Nanobody design against a Helicobacter FeoA-like protein

The target was a Helicobacter protein with a FeoA-like domain, a fold associated with ferrous iron transport. The site comprised one face of a helix and the neighboring loops and strands. All complexes described here were modeled, and the binding outcomes drawn from them are predictions, not measurements.

Target sequence: MTLYEGIEGQTYKIIQIKTPDETLAHRLLSLGLTKDSQIFLERFSSNKATLAIQINHSKLALRDSEAQIIIVEPL

Starting nanobody: EVQLVESGGGLVQPGGSLRLSCAASGRSISNLSIGWFRQAPGQEREFVALILRRDGDTDYSDSAKGRFTISRDNAKNTVYLQMNSLKPEDTGVYFCAALDFDPTFQEYWGQGTQVTVSS

This is the structural model for those sequences.
Amino acid sequence: MTLYEGIEGQTYKIIQIKTPDETLAHRLLSLGLTKDSQIFLERFSSNKATLAIQINHSKLALRDSEAQIIIVEPL
Amino acid sequence: EVQLVESGGGLVQPGGSLRLSCAASGRSISNLSIGWFRQAPGQEREFVALILRRDGDTDYSDSAKGRFTISRDNAKNTVYLQMNSLKPEDTGVYFCAALDFDPTFQEYWGQGTQVTVSS
């Protein structure tokens, strides 16, 4: 499943990142978004165009298109 | 198909130095972005440093800036992490990871090398 299909308030484990975009991949890596990382899905925006997540000690916002390239499983 | 082997870990006193090596095979490191991560006991794996494949630009975590240096030797197909001014909180298993973008994005991980900073 993709992170975009996730449920608010639930924690997921990253299985894989699927992106051709090197700049995005490097940024995600430096933020700790890698295989086996745990992501807490805090909240979707009202139209689900963005979502707030927490990883390690950081909060970030992801766009729907970014959440769709992050493959996860429930923790 | 990229294989990564870390080495250079060990026991060191606070204030000491270590150099970690990440030997790659299967592809030239000139075509890979390579990073270091660490995992302390009871903690999640955290980012330490990254060196980009094209221009060799680097990025560091806040805890690594000023103390750690990532570098590469294309002739030896090896990436290094020079760690200076080591602290007990640097203790953990250090992993290297390779990002390969051809033909599709792939993420490869080494087995890890233990670094222990203790008196």
């Amino acid at each position: 499943m993709t992170l975009y299909e996730g449920i608010e308030g639930q924690t997921y484990k990253i299985i894989q990142i699927k992106t051709p975009d090197e700049t995005l991949a490097h940024r995600l890596l430096s933020l700790g978004l890698t295989k086996d990382s745990q992501i807490f899905l805090e909240r979707f925006s009202s139209n689900k165009a963005t979502l707030a997540i927490q990883i390690n000690h950081s909060k970030l916002a992801l766009r729907d298109s970014e959440a769709q390239i992050i493959i996860v499983e429930p923790l | 198909e990229v294989q990564l082997v870390e080495s250079g870990g060990g026991l060191v006193q606070p204030g000491g130095s270590l150099r970690l090596s990440c030997a790659a095979s299967g592809r030239s490191i000139s075509n890979l972005s390579i990073g270091w991560f660490r995992q302390a006991p009871g903690q999640e794996r955290e980012f330490v440093a990254l060196i980009l494949r094209r221009d060799g630009d680097t990025d560091y975590s806040d805890s690594a800036k000023g103390r750690f240096t990532i570098s590469r030797d294309n002739a030896k197909n090896t990436v290094y992490l020079q760690m200076n001014s080591l602290k007990p909180e640097d203790t953990g298993v250090y992993f290297c990871a390779a990002l390969d973008f051809d033909p599709t994005f792939q993420e490869y991980w080494g087995q890890g090398t233990q670094v222990t900073v203790s008196s």

Numbering runs sequentially along each chain, not by an antibody scheme. Replacements were always in the nanobody, and the residues they touched belong to the target. Each mutant was made from and compared with the reference, the best design up to that point.

The first mutant, F101R, replaced a CDR3 ring that lay against E22, A25 and H26 on the target helix. Computed binding went down, and the model could not place the mutant reliably. A flexible, charged side chain probably covered this surface less well than the flat ring.

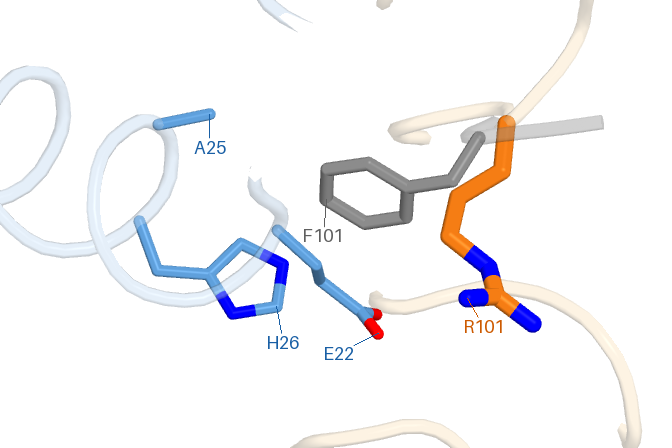
F101R beside target E22, A25 and H26, with the old side chain gray, the new one orange and target residues blue. Dashes in these pictures mark polar contacts in a single prediction; the text goes by what most predictions agree on, which may be fewer bonds.

D59T/T104V changed a CDR2 aspartate that grazed S30 and a CDR3 threonine with no lasting contact. The result was a predicted gain, and this became the reference. Neither new residue held a contact, and nanobody R45 lost a backbone hydrogen bond to N56, so the contacts did not explain the gain.

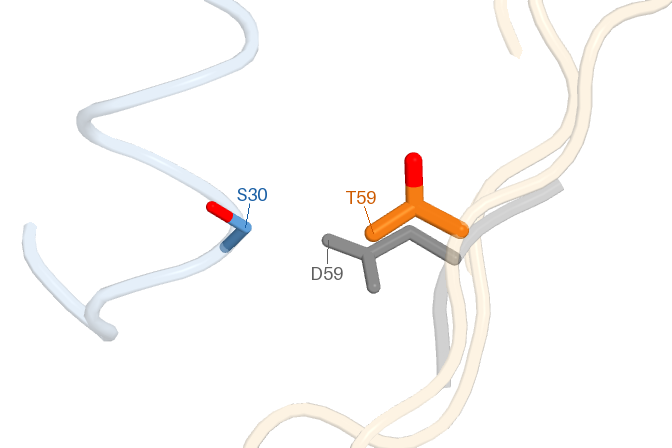
D59T near target S30.

E107H altered a CDR3 glutamate that rested on T34 and K35 and hydrogen-bonded to the K35 backbone. By the model, the mutant was far less likely to bind. It had no dependable pose, perhaps because histidine could not reproduce the glutamate's reach and hydrogen bonding along this loop.

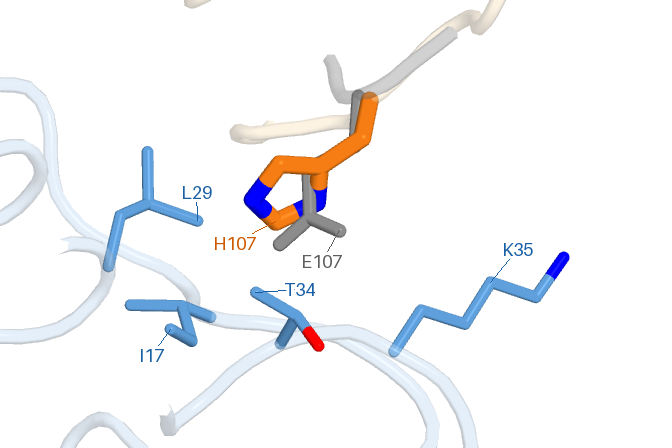
E107H with target I17, L29, T34 and K35.

In L50D/R53G/F101Y, the old residues were CDR2 L50 against H26 and L29, CDR2 R53 in a salt bridge with E22, and F101 on the helix. A large predicted loss followed, with no trustworthy complex. Putting a charge in a hydrophobic contact, removing the salt bridge or adding a hydroxyl to the ring could each have contributed.

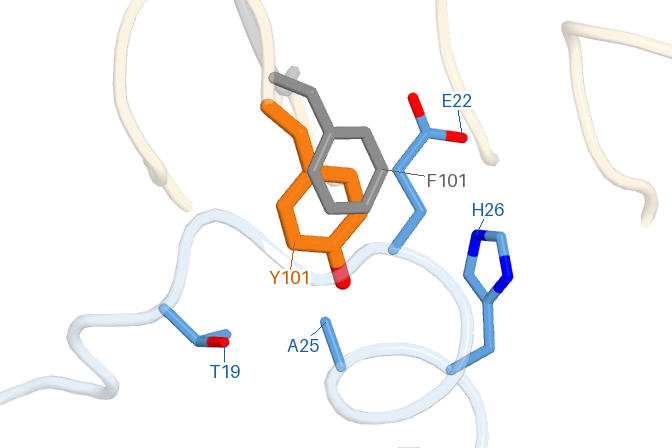
F101Y laid onto the earlier design's pose, with target T19, E22, A25 and H26.

L52H/E107L replaced a CDR2 leucine touching H26 and the glutamate at T34 and K35. Computed binding fell sharply, and the pose was uncertain. Leucine at 107 has no hydrogen-bonding side chain, a plausible cause, although L52H may have shared the blame.

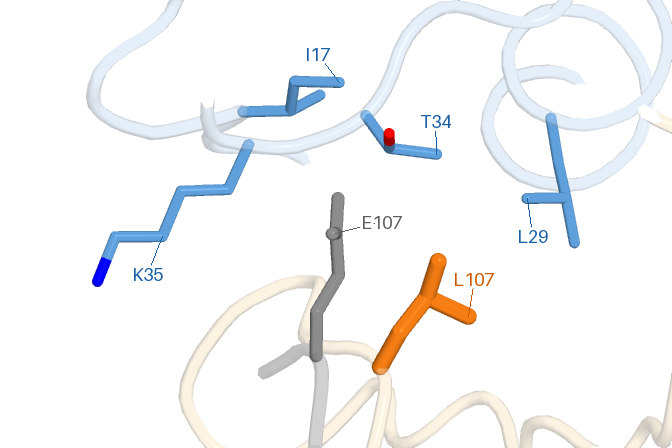
E107L with target I17, L29, T34 and K35.

L52A shortened the same leucine beside H26. Predicted binding was about unchanged, and the reference stayed. Alanine only brushed H26, while nanobody R54 gained contact with E22 and F101 lost contact with H26. The leucine's bulk therefore seemed dispensable.

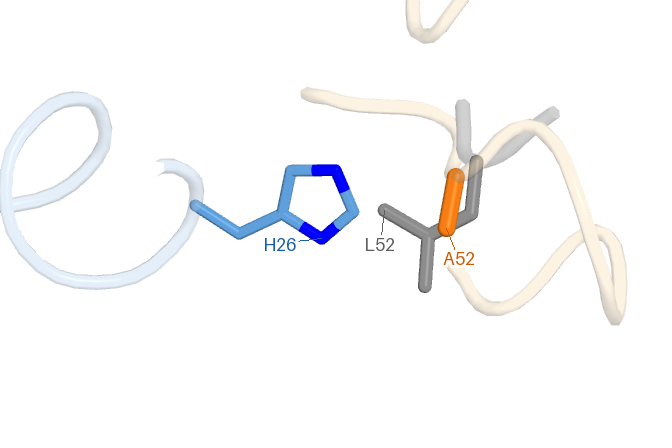
L52A beside target H26.

S33F replaced a CDR1 serine that sat against H26 and hydrogen-bonded to it. The model rated this mutant much less likely to bind and settled on no clear pose. The ring removed the hydroxyl and was probably too large for the space.

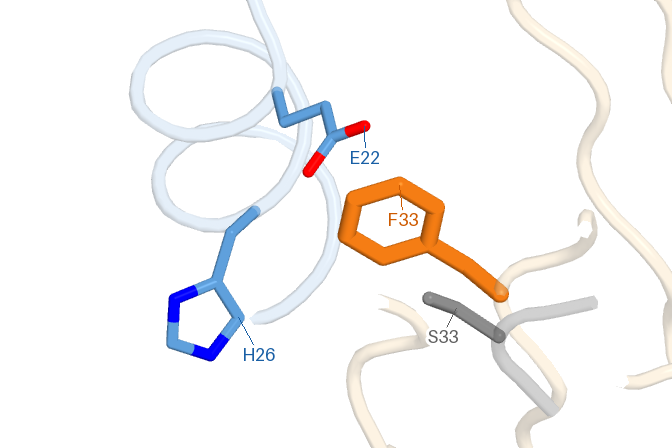
S33F with target E22 and H26.

L50I/R53H changed the leucine on H26 and L29 and the arginine paired with E22. Computed binding dropped steeply. I50 touched H26 but not L29, and H53 met E22 without a salt bridge. Both the altered branching and the loss of a long, positive side chain may have mattered.

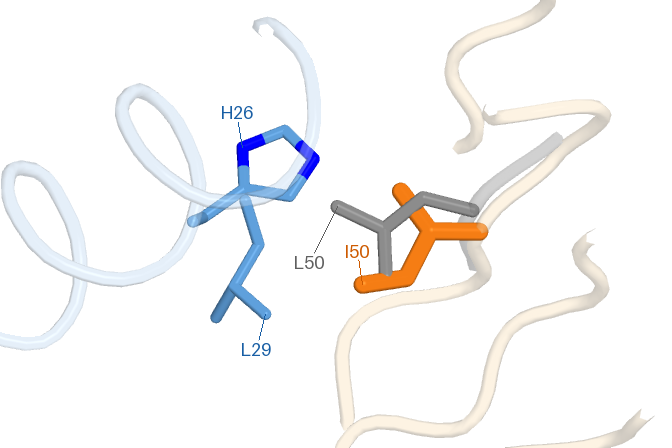
L50I with target H26 and L29.

F105P replaced a CDR3 phenylalanine lying against I17 and A25. Computed binding went up, and the mutant became the reference. Proline only skimmed Q16, I17, T19 and A25, but neighboring V104 now reached K18. Proline restricts the backbone, so it may have held the loop in a more suitable shape.

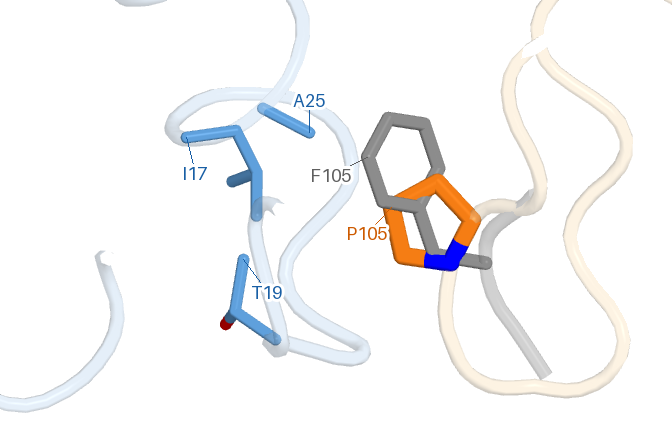
F105P with target I17, T19 and A25.

L50D/R53E/L99I involved the leucine on H26 and L29, the arginine bridging to E22, and CDR3 L99, which touched A25 and L29. The predicted loss was large, and no reliable pose emerged. The new carboxylates were the likeliest cause, one facing acidic E22 and the other occupying a hydrophobic contact.

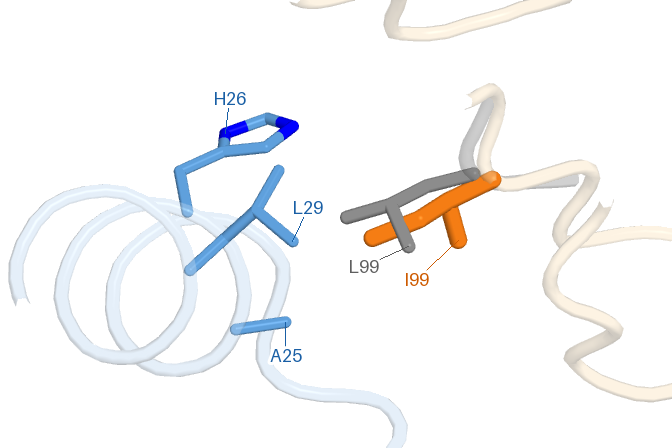
L99I laid onto the earlier design's pose, with target A25, H26 and L29.

L52F/R53G/F101Y changed the leucine at H26, the partner of E22 and the ring over E22, A25 and H26. This mutant was far less likely to bind, by the model, which could not position it with confidence. Glycine could not supply the salt bridge, but its effect was inseparable from those of the new rings.

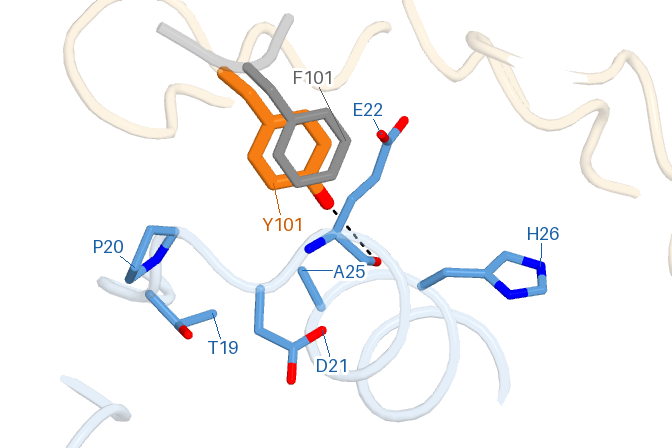
F101Y with target T19, P20, D21, E22, A25 and H26.

I34M/L52N/L99I combined a CDR1 position that had no stable contact with the leucine on H26 and the leucine on A25 and L29. It gave a predicted gain and was carried forward as the reference. N52 hydrogen-bonded to H26, I99 touched L29 but not A25, and M34 stayed out of contact. Elsewhere, nanobody E44, R54 and P105 gained contacts with Q38, E22 and I17, respectively, while F37 and L50 lost L29. A polar partner for the H26 imidazole may have helped, but no single replacement could be credited.

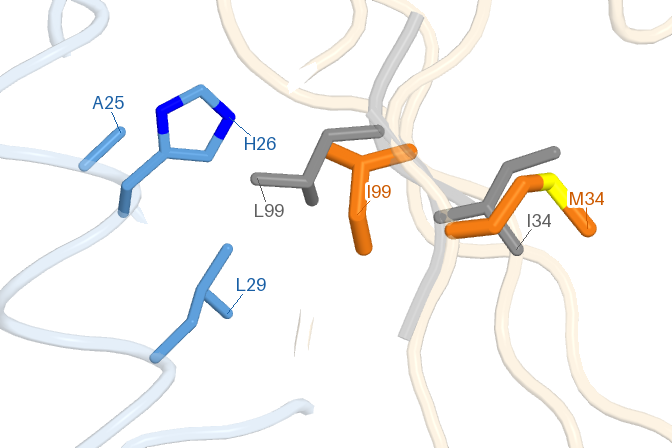
L99I and I34M with target A25, H26 and L29.

S33D/R54Y/P105F replaced the serine bonded to H26, a CDR2 arginine now salt-bridged to E22, and the proline, which touched I17 and made a backbone hydrogen bond to Q16. Computed binding went down a long way. D33 still bonded to H26 but put negative charge near E22, and Y54 offered E22 only a hydrogen bond. F105 contacted I17, A25 and L29 without the Q16 bond. Nanobody N52 lost its bond to H26, and V104 left K18 and T19. Poorer charge pairing and a shifted CDR3 were both plausible causes.

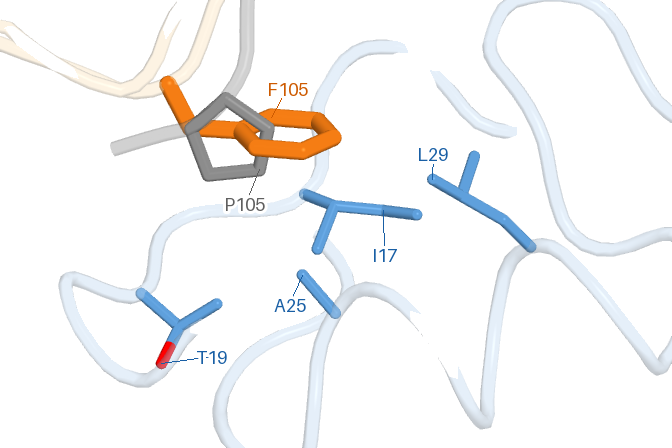
P105F with target I17, T19, A25 and L29.

P105I/Q106V changed the proline at Q16 and I17 and an adjacent glutamine that just reached Q16. The model predicted a large loss. I105 touched I17 and A25 but lacked the Q16 bond, V106 held no contact, and V104 lost T19. This again suggested that loop shape mattered more here than hydrophobic bulk.

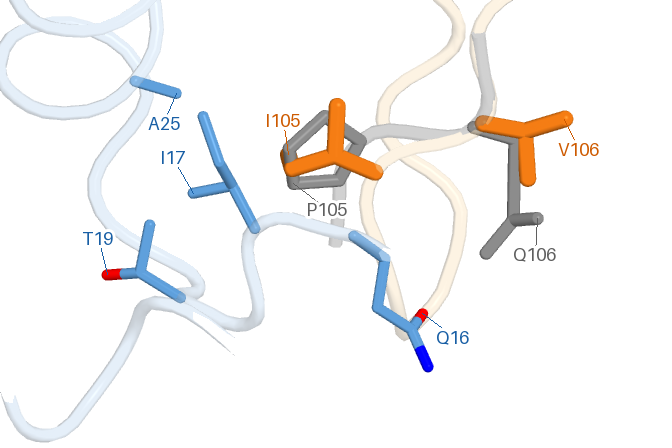
P105I and Q106V with target Q16, I17, T19 and A25.

L50T replaced only the leucine against H26. The mutant was much less likely to bind, by the model, and its placement was unresolved. Threonine is shorter and more polar, and probably could not fill the space that leucine occupied.

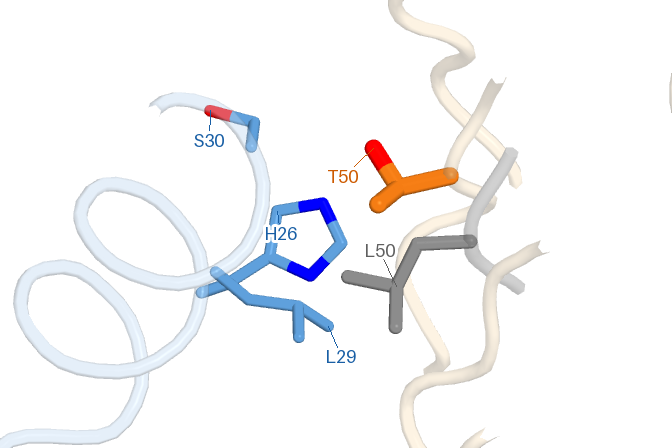
L50T with target H26, L29 and S30.

V104W/E107D altered the valine on K18 and T19 and the glutamate on T34 and K35. Computed binding declined heavily. W104 extended to P20, and D107 kept the K35 backbone bond but lost T34. Nanobody P105 gained A25 as F101 lost it, and R45 lost its hydrogen bond to T34. The bigger ring, the shorter acid or both may have disturbed the fit.

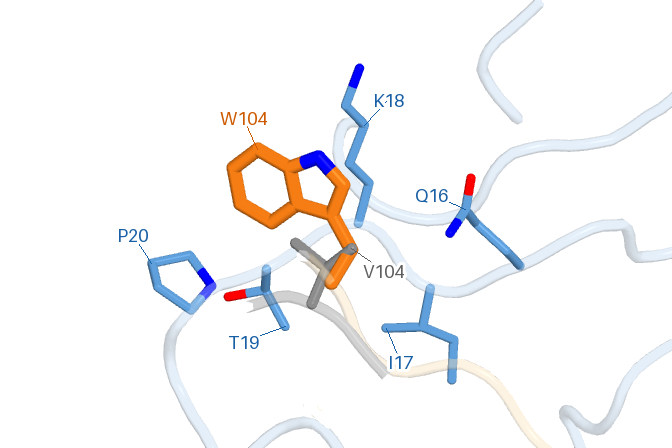
V104W with target Q16, I17, K18, T19 and P20.

R54K/F101L/Q106L changed an arginine paired with E22, the ring over E22, A25 and H26, and the glutamine at the edge of Q16. A large predicted loss resulted. K54 held no contact, L101 kept E22 and H26 but missed A25, and L106 still only grazed Q16. The lost salt bridge and reduced cover of the helix were the likely costs.

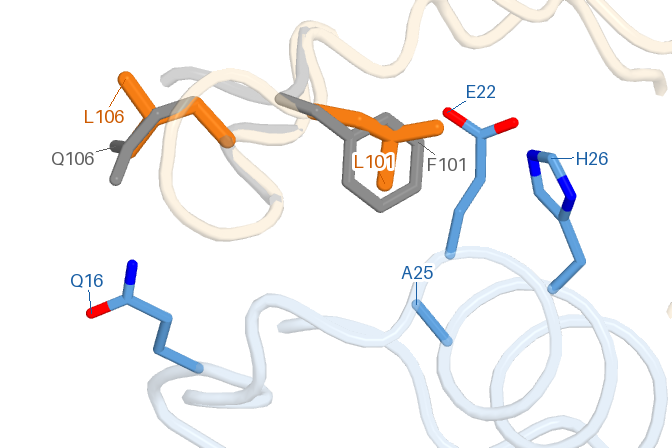
F101L and Q106L with target Q16, E22, A25 and H26.

L50V/R53K made conservative replacements of the leucine on H26 and the arginine bridging to E22. Computed binding went down markedly. K53 kept the salt bridge, but V50 scarcely reached H26, and nanobody R54 and E44 lost contacts with E22 and Q38, respectively. The shorter side chain at 50 was a likely contributor, in line with L50T.

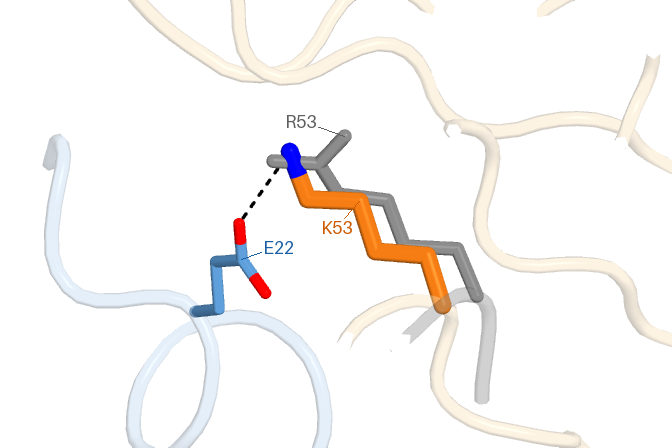
R53K beside target E22.

S33T/R53S replaced the serine bonded to H26 and the arginine paired with E22. The mutant was less likely to bind, by the model. T33 preserved the serine's interactions, whereas S53 made no lasting contact, and nanobody N52 touched H26 without hydrogen-bonding to it. The missing salt bridge was the simplest explanation, though neither replacement was tested alone.

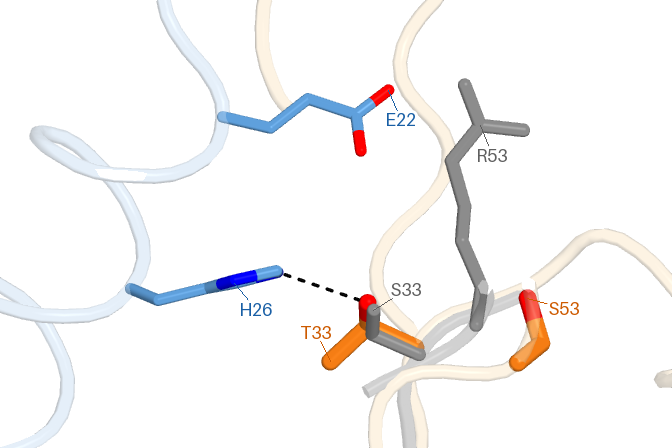
S33T and R53S with target E22 and H26.

The best design overall was the reference reached with I34M/L52N/L99I, carrying I34M/L52N/D59T/L99I/T104V/F105P relative to the start. By the model, it was far more likely to bind than the starting nanobody, and its interface was predicted with confidence.

Final nanobody: EVQLVESGGGLVQPGGSLRLSCAASGRSISNLSMGWFRQAPGQEREFVALINRRDGDTTYSDSAKGRFTISRDNAKNTVYLQMNSLKPEDTGVYFCAAIDFDPVPQEYWGQGTQVTVSS

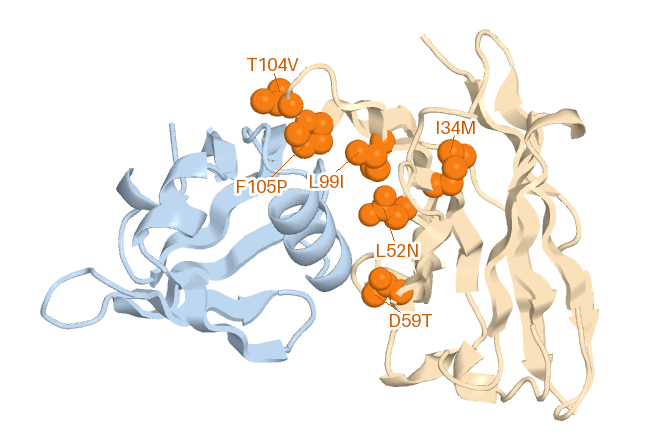
The final complex, with the target pale blue, the nanobody pale orange and side chains that differ from the start as orange spheres.

The predictions favored a binder built around target E22, H26 and L29. Arginines at nanobody positions 53 and 54 paired with E22. H26 was best served by a small hydroxyl at 33 and leucine at 50, with asparagine at 52 adding a hydrogen bond, although alanine was tolerated there. Phenylalanine at 101 covered the helix, and an aliphatic residue at 99 met L29. On one flank, valine at 104 and proline at 105 followed target Q16 to T19. On the other, glutamate at 107 engaged T34 and K35, alongside framework F37, R45 and W109, whose roles were untested.

The predictions argued against bulk at 33, shorter or polar residues at 50, and giving up F101, P105 or E107. They also disfavored removing positive charge or adding negative charge near target E22, though that evidence came from combined replacements.